Side-chain swaps in a minibinder against a bacterial ACT domain protein

The surface this binder covers is mostly beta strand, with aromatic and aliphatic side chains lying among polar and charged ones. It belongs to a bacterial ACT domain-containing protein, and the 79-residue minibinder meets it with its third and fourth helices and the loop between them.

Target sequence: MSIKQISIFVENKPGALYGLTGVLAQNKVDLRALSLAETSEFGIVRIIVNDVYKATTVLKDAGYVHSITPVVGVAIPDVPGGLNRVLQVLSNAKINVEYMYAFLGGKQANSAYMIFRVQDVEAAEQALAQRDIKVLDQDQMAGV

Starting binder: SPLNSRAGRKIREEIGPLFETESDFEQAVAATAELGVDADDDINRIIRIVKSVVAEGDFPKSEVLALFIFLVKEVAKRQ

Structure prediction before any mutation:
Amino acid sequence: MSIKQISIFVENKPGALYGLTGVLAQNKVDLRALSLAETSEFGIVRIIVNDVYKATTVLKDAGYVHSITPVVGVAIPDVPGGLNRVLQVLSNAKINVEYMYAFLGGKQANSAYMIFRVQDVEAAEQALAQRDIKVLDQDQMAGV
Amino acid sequence: SPLNSRAGRKIREEIGPLFETESDFEQAVAATAELGVDADDDINRIIRIVKSVVAEGDFPKSEVLALFIFLVKEVAKRQ
Repeated sequence: MSIKQISIFVENKPGALYGLTGVLAQNKVDLRALSLAETSEFGIVRIIVNDVYKATTVLKDAGYVHSITPVVGVAIPDVPGGLNRVLQVLSNAKINVEYMYAFLGGKQANSAYMIFRVQDVEAAEQALAQRDIKVLDQDQMAGV
Repeated sequence: SPLNSRAGRKIREEIGPLFETESDFEQAVAATAELGVDADDDINRIIRIVKSVVAEGDFPKSEVLALFIFLVKEVAKRQ
């Protein structure tokens, strides 16, 4: 099962991220990765969590507008050029990376873990797996 | 039907193709009821922001409905 990203829309004002992360912390939602993108009109907070159902329930109850988007989780070899090798595989497969961000921290010391948003998640996961690049699913993410 | 209202027709004409599904479009139109009467200027502003955000980059179609709903709620708060 592909990793589920939760995209959360917030006002572009001081304290918005503090407020959102506070709600998640109060409800013991374990953040595995987070990215913030802002425009003059709003902010988008993109998160990866272990328990998607719990997180979305908490967000709905707190009045946050959010959506769920499938994304690709990738173990990047912790060597120079490791990320570039992954990007080369995606480029050769004609897969555009819309955005990417890293996990907050990993329990496995020999790899960095990255999230990639692409339009065709299944095609990206297949292309990466064919080149022996480790692709995470939602269940495996809990062990990293 | 709200889809045949002035608001529904304008949303379809201006940003209809930006929604991932017809169901998303229909939900967006339904959400504008929160704005009440005389909402034309608000809807025009929301449409402009959505078009600008999508035009600036590869904004995922899967997030367009949520963006629209967020903007509706933000405008409604200003009342």

All structures and outcomes here come from computation, not experiment. Each trial makes swaps in the reference, the best binder so far, and is compared with it.

1. Binder loop residue Asp58 only grazes target Asn96 and Glu98. Does Asp58Ile improve affinity? No, predicted affinity drops sharply, and no reliable pose emerges. Such faint contacts do not explain the loss, and Asp58 stays.

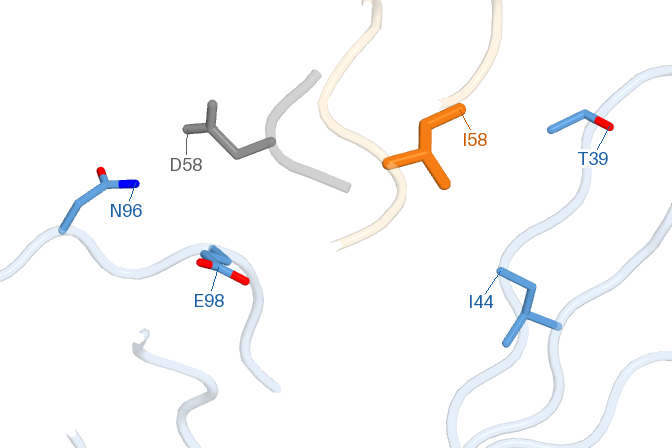
Asp58Ile laid onto the reference pose, with the old side chain gray, the new one orange, and target Thr39, Ile44, Asn96 and Glu98 blue. The close-ups each come from a single predicted structure, whose polar contacts are dashed; the text goes by what most predictions agree on, which may be fewer bonds.

2. Binder Val53, on helix 3, rests on target Phe42, while Leu67, on helix 4, meets target Phe9 and Phe42. Would binding suffer with Val53Met+Leu67Met? Yes, predicted binding suffers, and the pair is dropped. The pose is uncertain; longer chains may crowd the rings, but neither swap can be blamed alone.

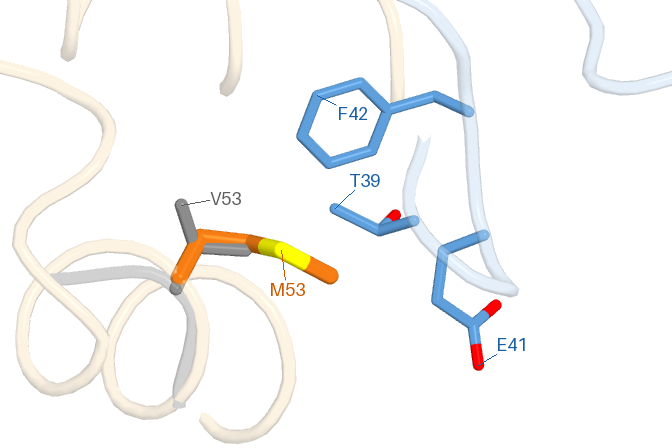
Val53Met laid onto the reference pose, near target Thr39, Glu41 and Phe42.

3. Back at the binder's light touch on target Asn96 and Glu98, does Asp58Leu lose affinity? Yes, much of the predicted affinity is lost, along with a dependable pose. Two hydrophobic replacements faring alike suggest that the loop prefers a polar residue here.

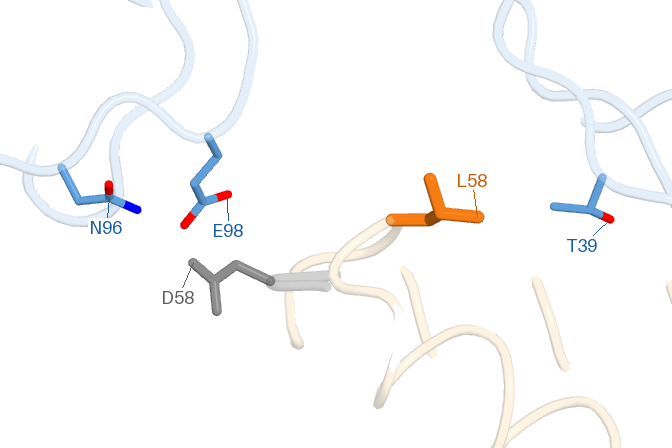
Asp58Leu laid onto the reference pose, near target Thr39, Asn96 and Glu98.

4. Binder Leu67 lies against target Phe9 and Phe42. Which way, if any, does Leu67Tyr move binding? Predicted binding stays about level, so leucine remains. Tyrosine meets the same rings, apparently with room to fit. Elsewhere, new contacts with target Ser67 and Phe9 may offset lost packing on target Glu41.

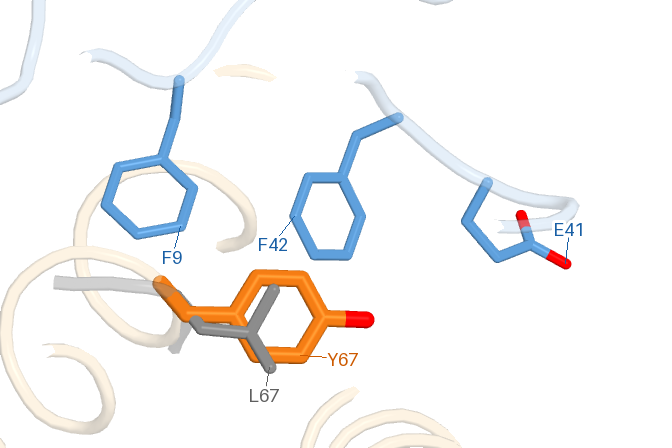
Leu67Tyr with target Phe9, Glu41 and Phe42.

5. Binder loop residue Phe59 touches target Phe9 and Ile44, and Ser62, on helix 4, hydrogen-bonds to target Thr69. Does Phe59Val+Ser62Asp cost us anything? No, predicted binding improves, and this becomes the reference. Val59 meets target Phe42, Asp62 forms a salt bridge with target Arg117, and binder Asp58 gains a backbone hydrogen bond to target Arg46. The charge pair plausibly helps, though the swaps are not tested separately.

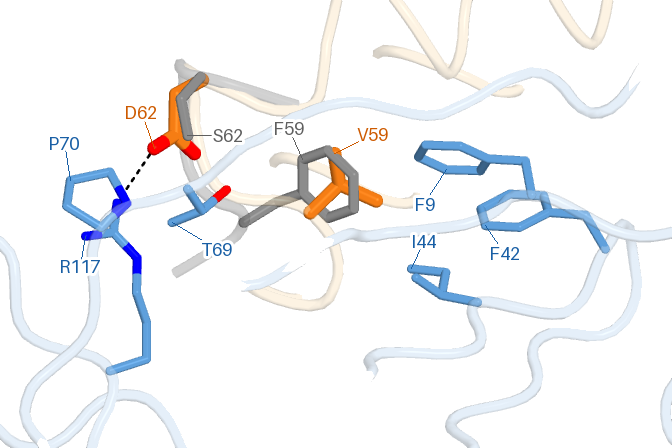
Phe59Val+Ser62Asp with target Phe9, Phe42, Ile44, Thr69 and Arg117.

6. On helix 4, binder Glu63 hydrogen-bonds to target Ser7 and pairs with target Arg46, while Glu74 touches the target's like-charged Glu11. Does Glu63Lys+Glu74His improve affinity? No, predicted affinity falls steeply, leaving no trustworthy pose. Lysine probably repels Arg46, although the histidine's share is unknown.

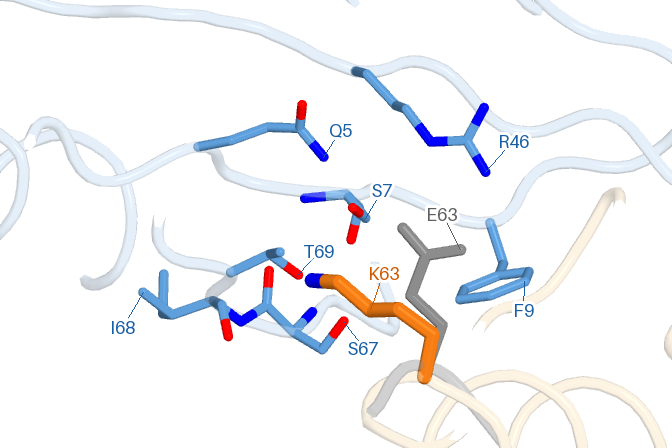
Glu63Lys laid onto the reference pose, near target Ser7, Phe9 and Arg46.

7. Would binding suffer if Glu63Met alone replaced that partner of target Ser7 and Arg46? Yes, modelled binding suffers badly. Methionine lies against target Ser7, Phe9 and Ser67, and helix 4 loses contacts with target Val65 and Glu11. Packing seems a poor substitute for the hydrogen bond and salt bridge.

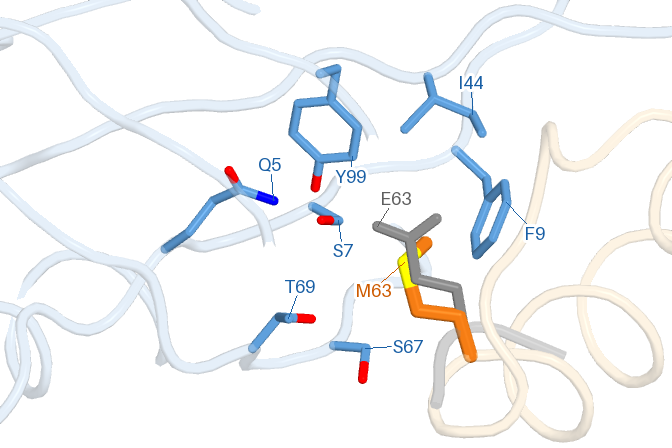
Glu63Met with target Ser7, Phe9 and Ser67.

8. Binder Phe70, on helix 4, spreads across target Phe9, Val10, Glu11, Phe42 and Val65. Does Phe70Val lose affinity? Yes, the predicted loss is large, and the binder's placement becomes uncertain. Valine is probably too small to cover this patch.

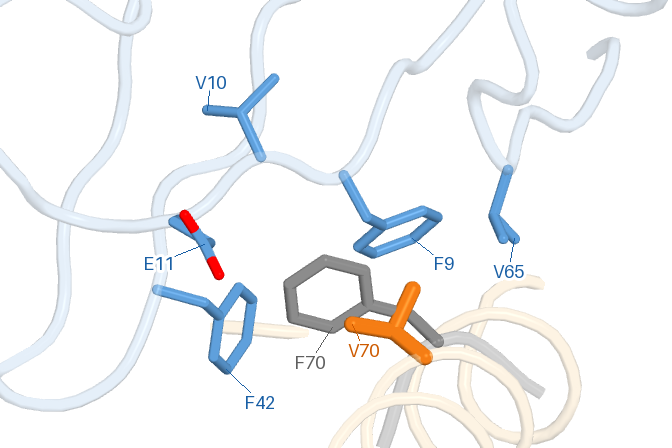
Phe70Val with target Phe9, Val10, Glu11, Phe42 and Val65.

9. With binder Phe70 on that patch and Glu74 beside target Glu11, which way does Phe70Arg+Glu74Arg move binding? Far downward, by prediction, with no settled pose. Any attraction to Glu11 may be outweighed by putting a charge on a mostly hydrophobic surface.

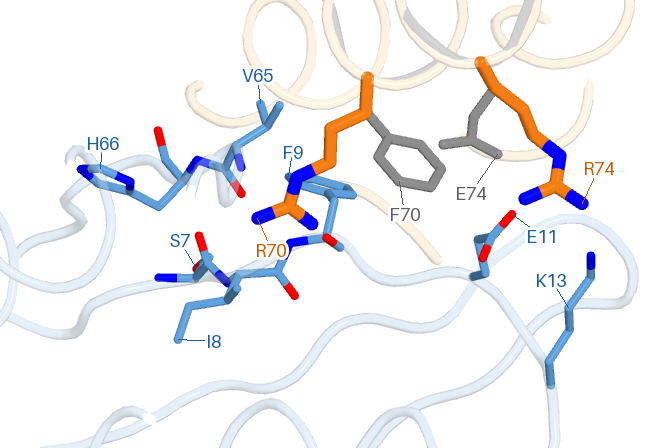
Phe70Arg+Glu74Arg laid onto the reference pose, near target Phe9, Glu11, Lys13 and Val65.

10. Binder Ile49, on helix 3, leans on target Glu41, as Glu74 does on target Glu11. Does Ile49Val+Glu74Ile cost us anything? Yes, predicted binding weakens, and neither swap is kept. Both new residues retain their partners, so the contacts leave the decline unexplained.

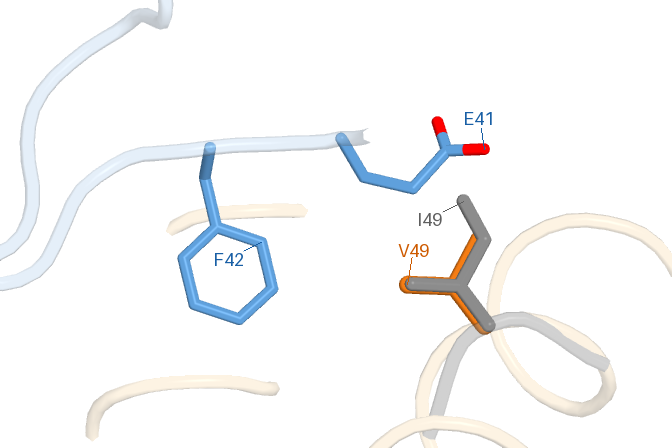
Ile49Val with target Glu41 and Phe42.

11. Does Phe70Met, replacing the ring that spans target Phe9, Phe42 and Val65, improve affinity? No, computed affinity drops heavily, and no convincing pose forms. Methionine is hydrophobic too, which suggests that the ring's broad, flat shape matters.

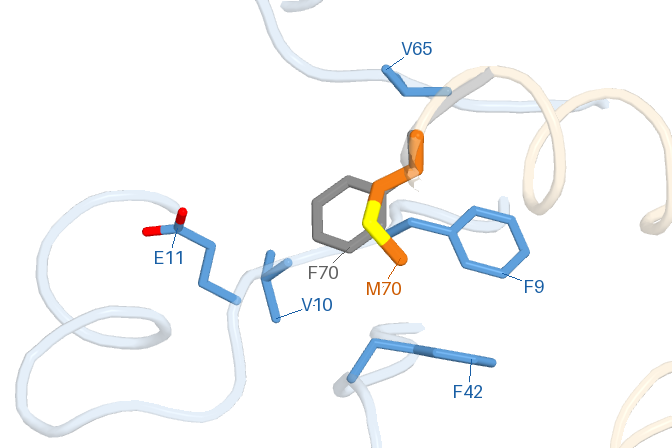
Phe70Met with target Phe9, Val10, Glu11, Phe42 and Val65.

12. Binder loop residue Pro60 just brushes target Arg46, Glu98 and Arg117. Would binding suffer with Pro60Lys? No, predicted binding improves greatly, giving a new reference. Lysine lies along target Glu98, Tyr99 and Arg117, while helix 4 gains a hydrogen bond to target Thr69 and contacts with target Phe9 and His66. Longer reach, a positive charge near Glu98 and a freer backbone could all contribute.

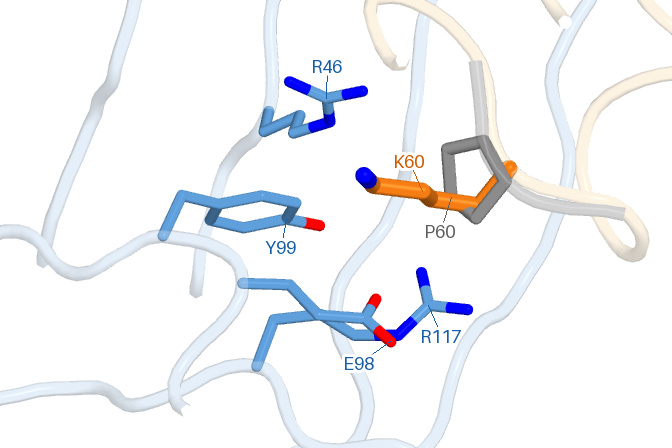
Pro60Lys with target Arg46, Glu98, Tyr99 and Arg117.

13. Binder Val53 now touches target Thr39 and Phe42. Does Val53Ser lose affinity? No, it gains predicted affinity and is carried forward. Serine keeps only the Phe42 contact, but binder Val59 reaches target Phe9, and Asp62 adds a backbone hydrogen bond to target Ser67. A smaller side chain may let its neighbours settle closer.

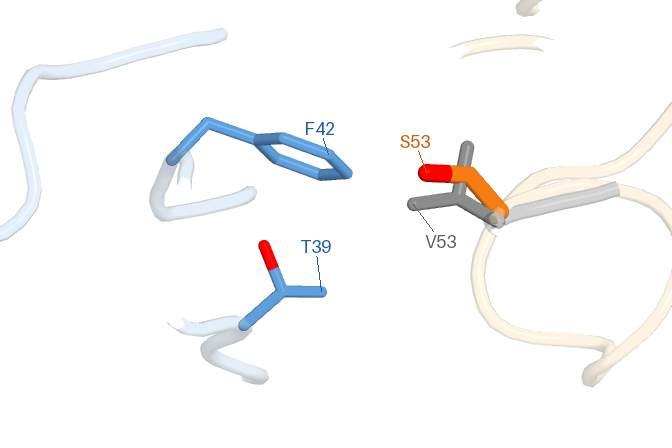
Val53Ser with target Thr39 and Phe42.

14. Binder Glu63 holds target Ser7 and Arg46 while resting against target Phe9 and Ile44. In what direction does Glu63Asn move binding? Steeply downward in the prediction, with the pose unresolved. Shorter and neutral, asparagine presumably cannot stand in for the salt bridge.

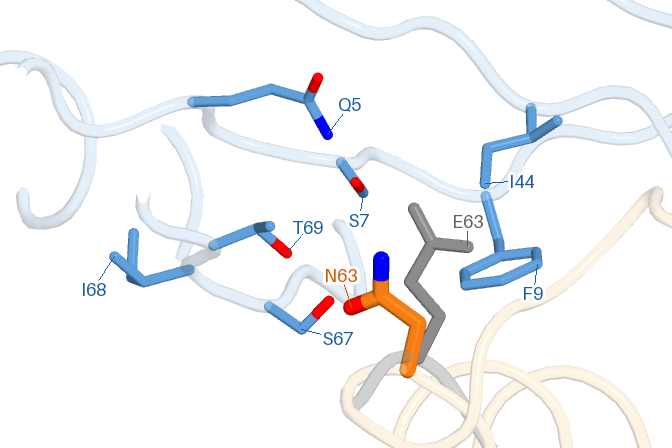
Glu63Asn laid onto the reference pose, near target Ser7, Phe9 and Ile44.

15. Binder Glu74 still sits against target Glu11. Does Glu74Gly cost us anything? No, predicted binding roughly holds, and the reference stands. Glycine makes no lasting target contact, so lost packing and relieved repulsion may cancel, or both may be minor.

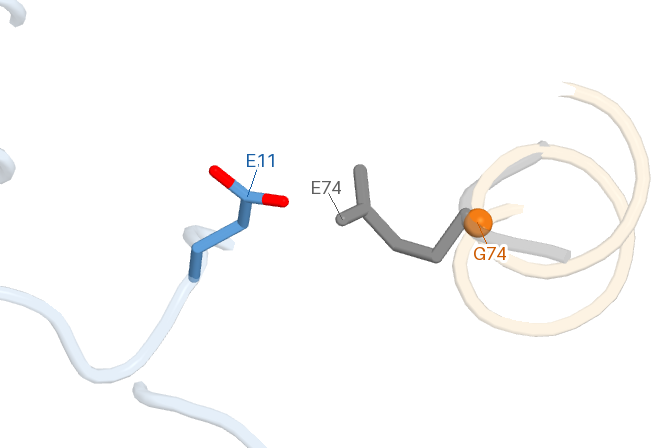
Glu74Gly with target Glu11.

16. Binder Arg45, on helix 3, forms a salt bridge with target Glu41. Does Arg45Asn improve affinity? No, predicted affinity plunges, and the binder cannot be placed reliably. Asparagine likely lacks both the reach and the charge to hold this target loop.

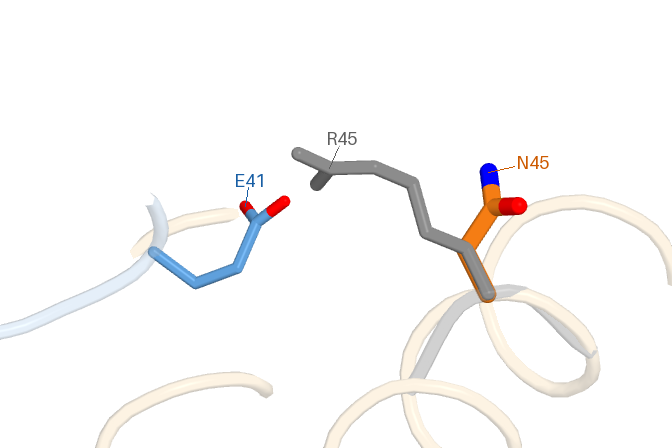
Arg45Asn laid onto the reference pose, near target Glu41.

17. Binder Val59 nestles against target Phe9 and Phe42. Would binding suffer with Val59Asp? Yes, predicted binding suffers severely, so valine stays. Aspartate meets target Gln119 instead, and the binder loop loses contacts with target Thr39, Tyr99 and Arg117. The aromatic patch appears to reject a charge.

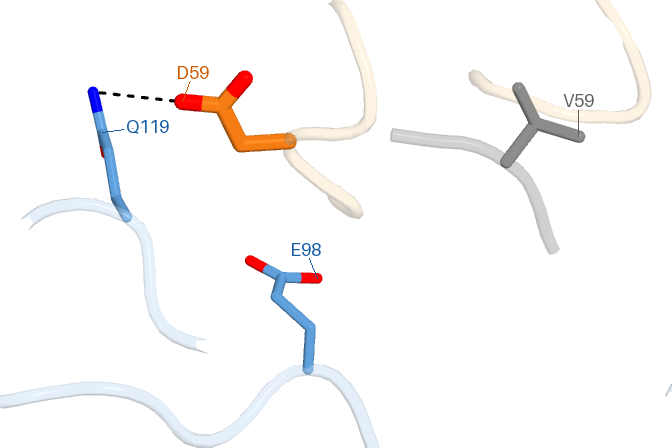
Val59Asp, with the old binder laid onto the new pose, near target Glu98 and Gln119.

The best design overall carries Val53Ser+Phe59Val+Pro60Lys+Ser62Asp. Its interface is modelled with confidence, and it is predicted to bind far better than the start.

Final binder: SPLNSRAGRKIREEIGPLFETESDFEQAVAATAELGVDADDDINRIIRIVKSSVAEGDVKKDEVLALFIFLVKEVAKRQ

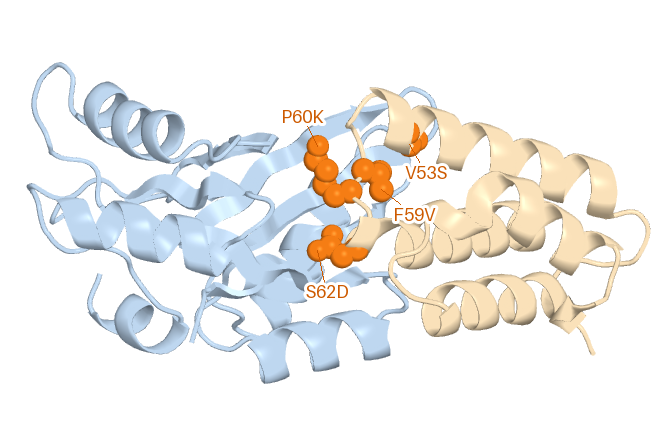
The final complex, with the target pale blue, the binder pale orange and the side chains that differ from the start as orange spheres.

For this target, the predictions favor a hydrophobic centre flanked by matched charges. Binder Phe70 covers target Phe9, Phe42 and Val65, while binder Glu63 and Arg45 pair with target Arg46 and Glu41, respectively. They also favor a long lysine at binder position 60, a small serine at 53, and Val59 together with Asp62, which pairs with target Arg117. There is some latitude for tyrosine at 67 or glycine at 74. The changes to avoid in the binder are aliphatic side chains at 58, an acid at 59, loss of the ring at 70, and loss of the native charge at 45 or 63.